Engineer: The target is phosphoglycerate mutase from Bacillaceae: MKIGLVRHFKVIRGYPEKKIISQKELFQWIEEYETSDIEDGTVDLGGIEWTKCYSSDVHRAVKTAQQIFSGEIVKMKELREIPMYPLFNRNMKLPFLMWAILVRTAWLINHKSQLETKYDVEKRINSVLDLIMQSQNENILIVGHGAFLMMMSKELLKRGFIGKKITRPENGKLYIFEKI

The starting minibinder is: SGPMIPMAYLFIIVVLVVDGDKKKAKEVARELFKKVKPEEVLETFGFNFAGMEGTDDYQEISKILNEVIKESQ

Analyst: All structures and outcomes here are computed predictions, not measurements.

Engineer: The first design has A50I and S62E. The binder's Ala50 packs on the target's Gly146, and Ser62 hydrogen-bonds to the target's Arg168. What happens?

Analyst: The pair is predicted to be beneficial and becomes the parent. Ile50 also reaches the target's Ala147 and Pro169, while Glu62 forms a salt bridge with Arg168. Fuller packing and charge pairing may both help.

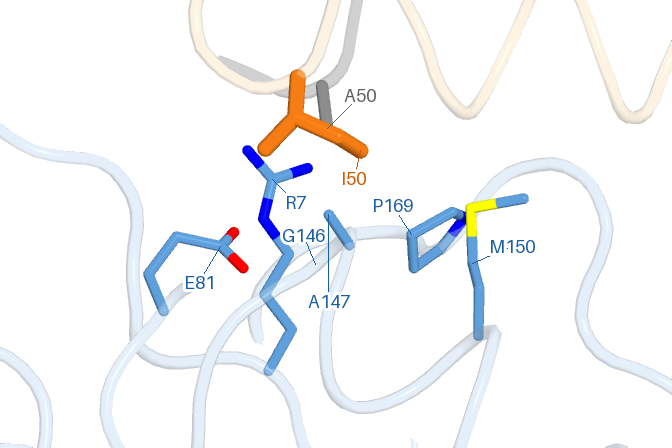
A50I near the target's Gly146, Ala147 and Pro169, with the old side chain gray, the new one orange and target residues blue. Throughout, dashed lines are the polar contacts of just the one model drawn; the description keeps to bonds found in a majority of the models.

Engineer: Next come I12P and T55Y. Ile12 has no steady target contact, and loop residue Thr55 touches the target's Tyr15 and Phe96.

Analyst: The modelled interaction gets stronger, making this the parent. Tyr55 adds the target's Leu97, plausibly because its ring covers more of that hydrophobic patch. Pro12 makes no steady contact, so its share is unclear.

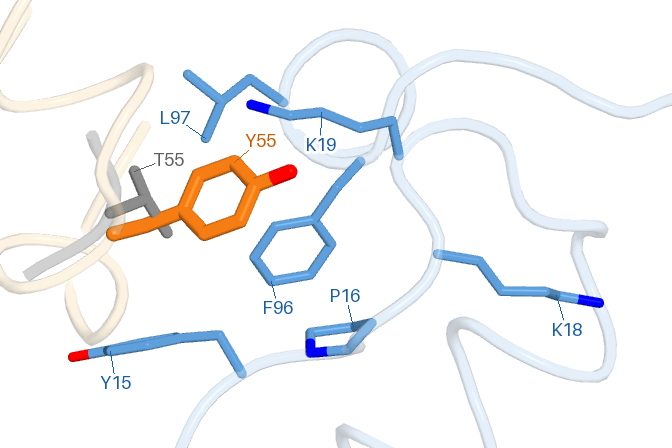
T55Y beside the target's Tyr15, Phe96 and Leu97.

Engineer: What about I50A with Y55T? Ile50 sits on the target's Gly146, Ala147 and Pro169, and Tyr55 on its Tyr15, Phe96 and Leu97.

Analyst: That is predicted to impair binding greatly. The smaller residues give up Pro169 and Leu97, suggesting that bulk matters at one or both positions.

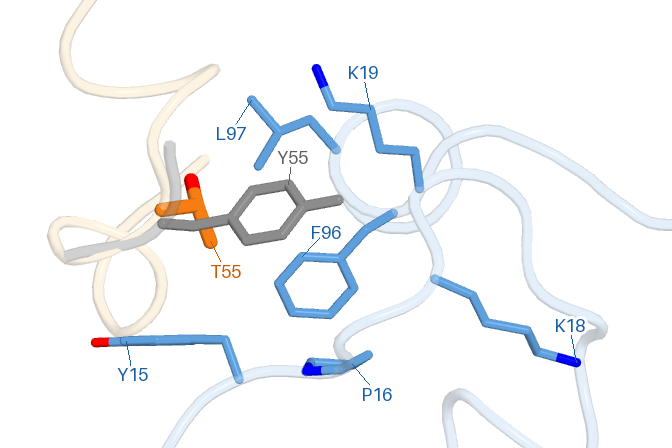
Y55T with the target's Tyr15, Phe96 and Leu97.

Engineer: And V18M, L42S and F47S? Val18 touches the target's Pro95, Leu42 grazes its Thr167 and Arg168, and Phe47 nestles among its Ile82, Arg104, Trp107, Ala147 and Met150.

Analyst: They are predicted to be deleterious. Met18 adds the target's Lys19 and Ser42 stays marginal, but Ser47 keeps only Met150. Vacating that largely hydrophobic pocket is the likeliest cost.

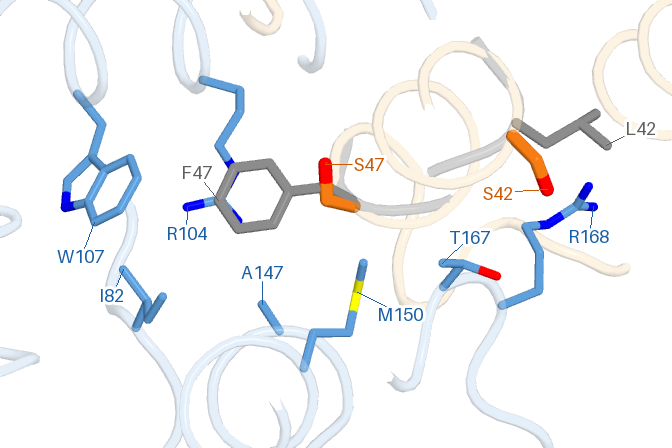
F47S and L42S with the target's Ile82, Trp107, Met150 and Thr167.

Engineer: Consider D56E and Y58F. Asp56 pairs with the target's Lys19, and Tyr58 hydrogen-bonds to its Arg168.

Analyst: The predicted effect is neutral, so the parent stays. Glu56 retains the salt bridge and Phe58 packs on Arg168, so the hydroxyl seems dispensable.

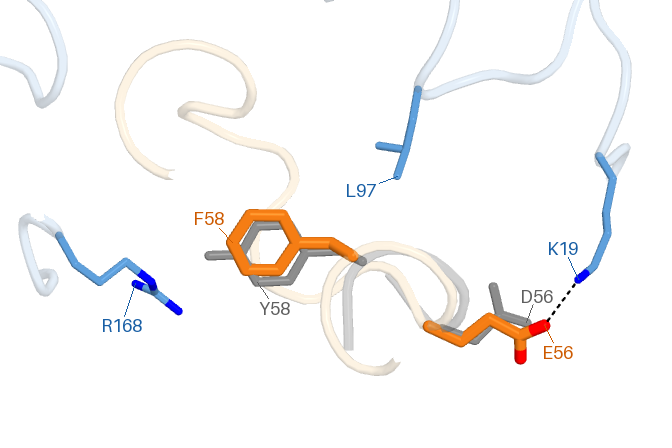
Y58F and D56E near the target's Lys19 and Arg168.

Engineer: How do E43L and E53Q fare? Glu43 forms salt bridges with the target's Lys154 and Lys165, and Glu53 with its Arg7.

Analyst: The modelled interaction gets much weaker. Leu43 only packs on the target's Thr167, while Gln53 hydrogen-bonds to Arg7 and the target's Pro169 backbone. Removing both acids from these basic surroundings probably hurts.

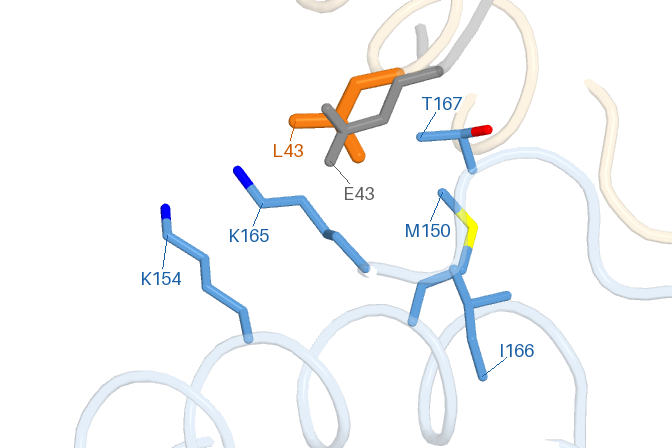
E43L near the target's Lys154, Lys165 and Thr167.

Engineer: Now L42F and I50K. Leu42 brushes the target's Thr167 and Arg168, and Ile50 rests on its Gly146, Ala147 and Pro169.

Analyst: These are predicted to be strongly deleterious, and the binder cannot be placed reliably. Lysine may put a charge in a site suited to nonpolar packing, though crowding by Phe42 is also possible.

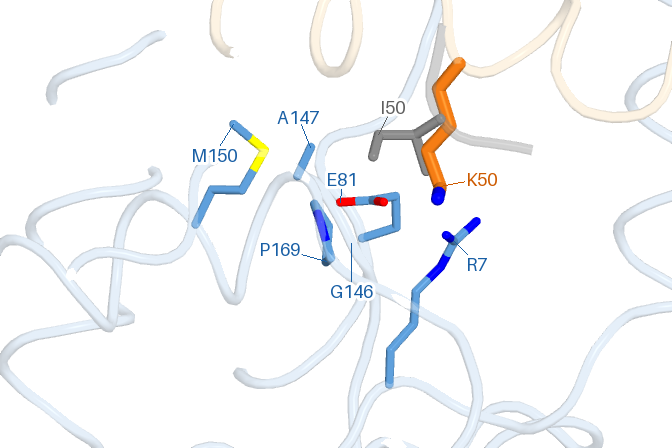
I50K laid onto the parent's pose, near the target's Arg7, Gly146 and Pro169.

Engineer: What of F47M, G51I and M52D? Phe47 occupies its pocket, Gly51 skims the target's Arg7, Tyr15, Trp29 and Tyr33, and Met52 packs on its Trp29, Phe96, Leu97 and Ala100.

Analyst: Predicted binding suffers badly, and the binder shifts. Met47 loses the target's Ile82 and Ala147, Ile51 meets Tyr15 and Phe96, and Asp52 turns toward Arg7 and Tyr33. The new polar contacts apparently cannot replace the hydrophobic anchoring.

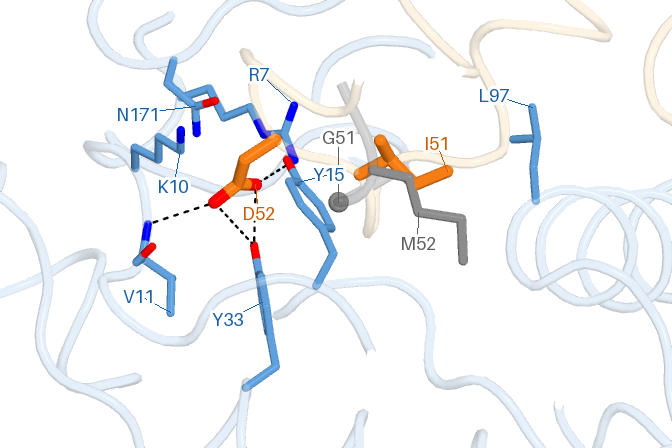
M52D and G51I near the target's Arg7, Tyr15 and Tyr33, with the old binder laid onto the new pose.

Engineer: Take G51A with D56L. Gly51 has only those glancing contacts, and Asp56 pairs with the target's Lys19.

Analyst: The modelled interaction weakens sharply. Ala51 gains nothing, and Leu56 loses the salt bridge. The loop may need glycine's backbone freedom, but the two effects cannot be separated.

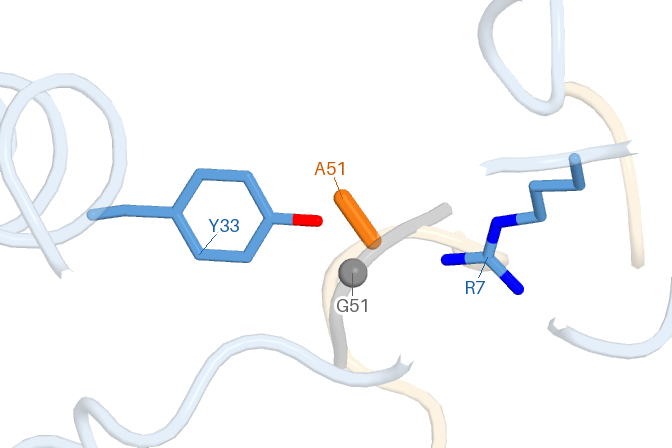
G51A beside the target's Arg7 and Tyr33.

Engineer: In the first helix, what do F11I and V14A do? Phe11 touches the target's Met98 and Leu102, and Val14 its Leu97 and Met98.

Analyst: They are predicted to impair binding. Ile11 contacts the target's Ile101 instead, and Ala14 hardly reaches the surface. Shorter side chains probably cover this hydrophobic helix less well.

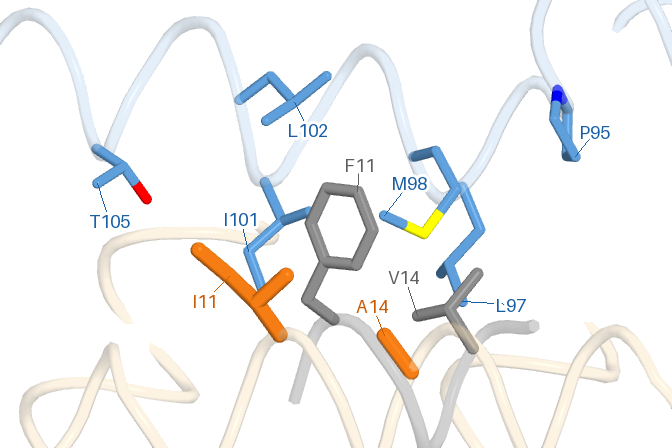
V14A and F11I facing the target's Leu97, Met98, Ile101 and Leu102.

Engineer: Suppose E43L comes with D56E. Glu43 pairs with the target's Lys154 and Lys165, and Asp56 with its Lys19.

Analyst: The prediction is a weaker interaction. Leu43 packs on the target's Met150 and Thr167, and Glu56 has no steady partner. Since D56E appeared in a neutral design, leucine beside the lysines is the likelier cause.

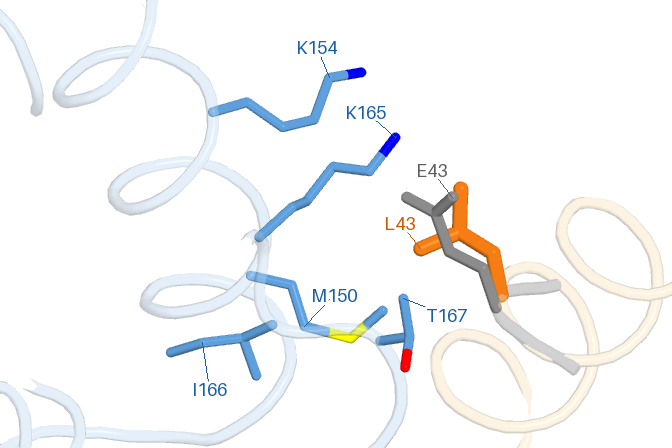
E43L with the target's Met150, Lys154, Lys165 and Thr167.

Engineer: Then E53P and G54D? Glu53 pairs with the target's Arg7, and the Gly54 backbone hydrogen-bonds to its Tyr15.

Analyst: The predicted loss is large. Pro53 forfeits the Arg7 bridge, although Asp54 pairs with the target's Lys10 and bonds to Tyr15. Adding proline while removing glycine may also distort the loop.

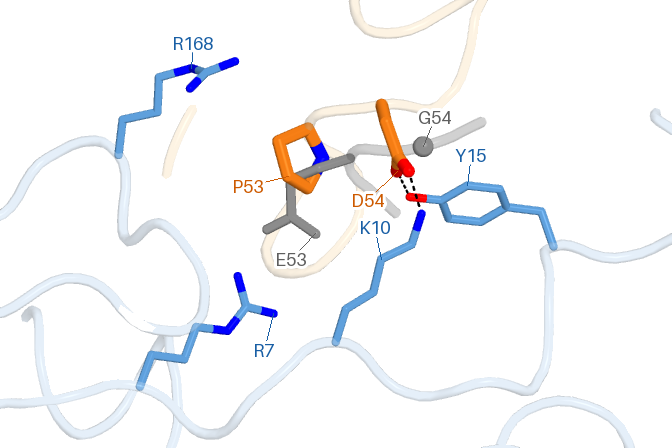
G54D and E53P near the target's Arg7, Lys10 and Tyr15.

Engineer: Another design combines M52P and E62S. Met52 lies against the target's Trp29, Phe96, Leu97 and Ala100, and Glu62 pairs with its Arg168.

Analyst: This is predicted to be highly deleterious, with no trustworthy placement. The starting binder docks with Ser62, so suspicion falls on proline, which is short and constrains the backbone.

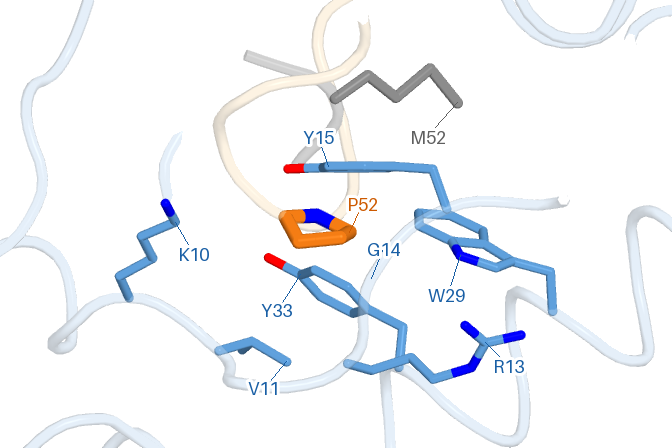
M52P laid onto the parent's pose, near the target's Tyr15, Trp29 and Tyr33.

Engineer: How about E43Q and E62I? Glu43 bridges to the target's Lys154 and Lys165, and Glu62 to its Arg168.

Analyst: Predicted binding is about unchanged, and the parent stays. Gln43 hydrogen-bonds to Lys165, and Ile62 packs on Arg168. Neither charge appears essential, and position 43 may simply need a polar group.

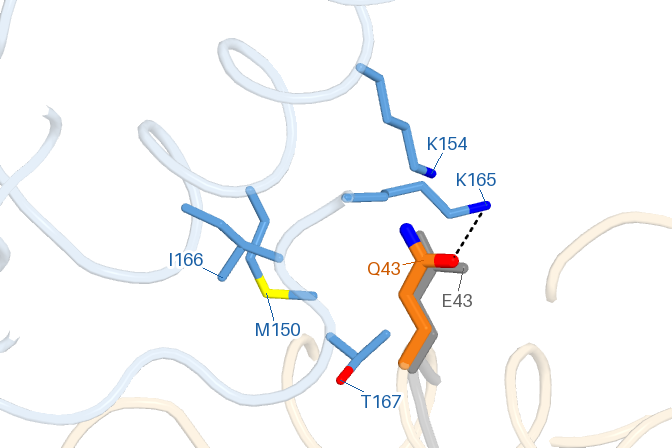
E43Q beside the target's Lys154, Lys165 and Thr167.

Engineer: And F45N with E62V? Both Phe45 and Glu62 contact the target's Arg168.

Analyst: The modelled interaction becomes far weaker. Neither replacement holds a steady target contact. Neutral designs also lose the Phe45 contact, so its ring may matter more for supporting the binder's fold.

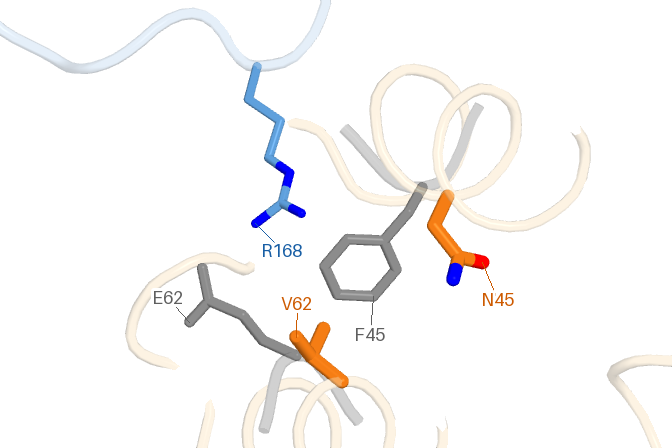
E62V and F45N around the target's Arg168.

Engineer: What follows from F11L and F45E? Phe11 packs on the target's Met98 and Leu102, and Phe45 on its Arg168.

Analyst: Binding is predicted to be severely impaired. Leu11 touches the target's Ile101, Glu45 meets its Leu108, and the binder's Glu43 loses its bridge to Lys154. A polar residue at 45 may again unsettle the binder, though Leu11 could contribute.

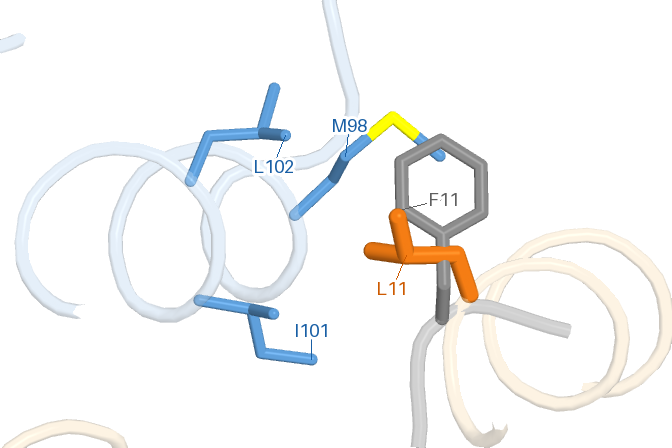
F11L facing the target's Met98, Ile101 and Leu102.

Engineer: Next are F11M, G46S and N48T. Phe11 touches the target's Met98 and Leu102, Gly46 grazes its Met150, Thr167 and Arg168, and Asn48 contacts its Ile101.

Analyst: The combination is predicted to improve binding and becomes the parent. Met11 spans Met98 and Ile101, Ser46 hydrogen-bonds to the Thr167 backbone and packs on Arg168, and Thr48 adds the target's Arg104. Any of these closer fits could contribute.

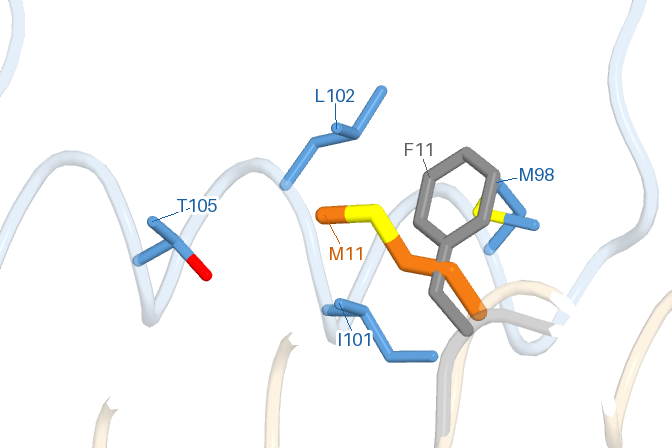
F11M against the target's Met98, Ile101 and Leu102.

Engineer: What about D56R and Y58F? In this parent, Asp56 only skims the target's Lys19, and Tyr58 its Leu97 and Arg168.

Analyst: They are predicted to be neutral and are not kept. Arg56 finds no steady partner, Phe58 packs on Arg168, and the binder's Asp57 loses its bridge to Lys19. These positions seem peripheral.

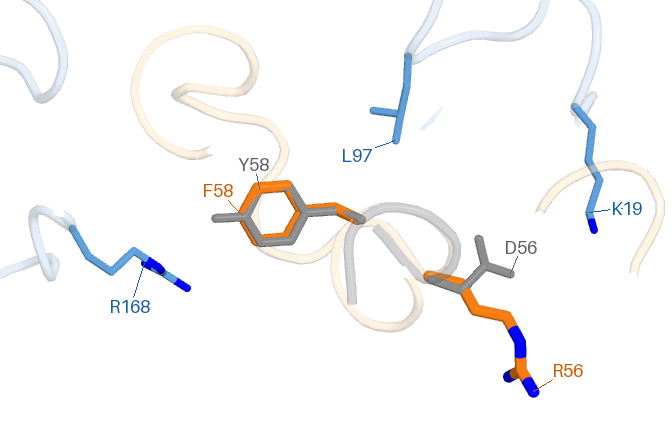
Y58F and D56R near the target's Lys19, Leu97 and Arg168.

Engineer: Which design is best overall?

Analyst: The one carrying F11M, I12P, G46S, N48T, A50I, T55Y and S62E. It is predicted to bind far better than the start, with a confidently modelled interface: SGPMIPMAYLMPIVVLVVDGDKKKAKEVARELFKKVKPEEVLETFSFTFIGMEGYDDYQEIEKILNEVIKESQ

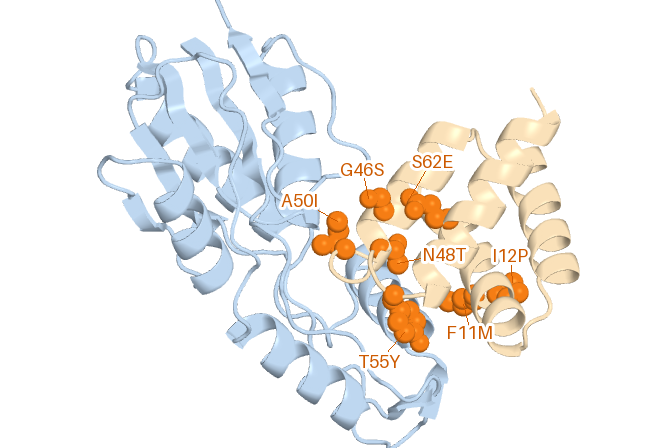
The final complex, with the target pale blue, the binder pale orange and side chains that differ from the start as orange spheres.

Engineer: So what does this target want?

Analyst: The predictions favor a hydrophobic center with polar edges, although mutations come in groups, so individual roles are inferred. The binder's Met7, Met11, Val14 and Phe49 cover the target's helix from Leu97 to Leu108, and Phe47 fills the pocket by its Trp107 and Met150. The binder's loop does best with substantial hydrophobic or aromatic side chains: Ile50, Met52 and Tyr55.

Around these, the predictions favor binder Glu43, or glutamine, by the target's Lys154 and Lys165, Glu53 at its Arg7, a small hydrogen-bonding Ser46 by its Thr167, and Thr48 against its Ile101 and Arg104. Binder positions 56, 58 and 62 accept some variation. The predictions argue against shrinking the hydrophobic anchors, charging positions 50 or 52, placing leucine at 43, making Phe45 polar, adding proline at 52 or 53, or replacing Gly51 and Gly54.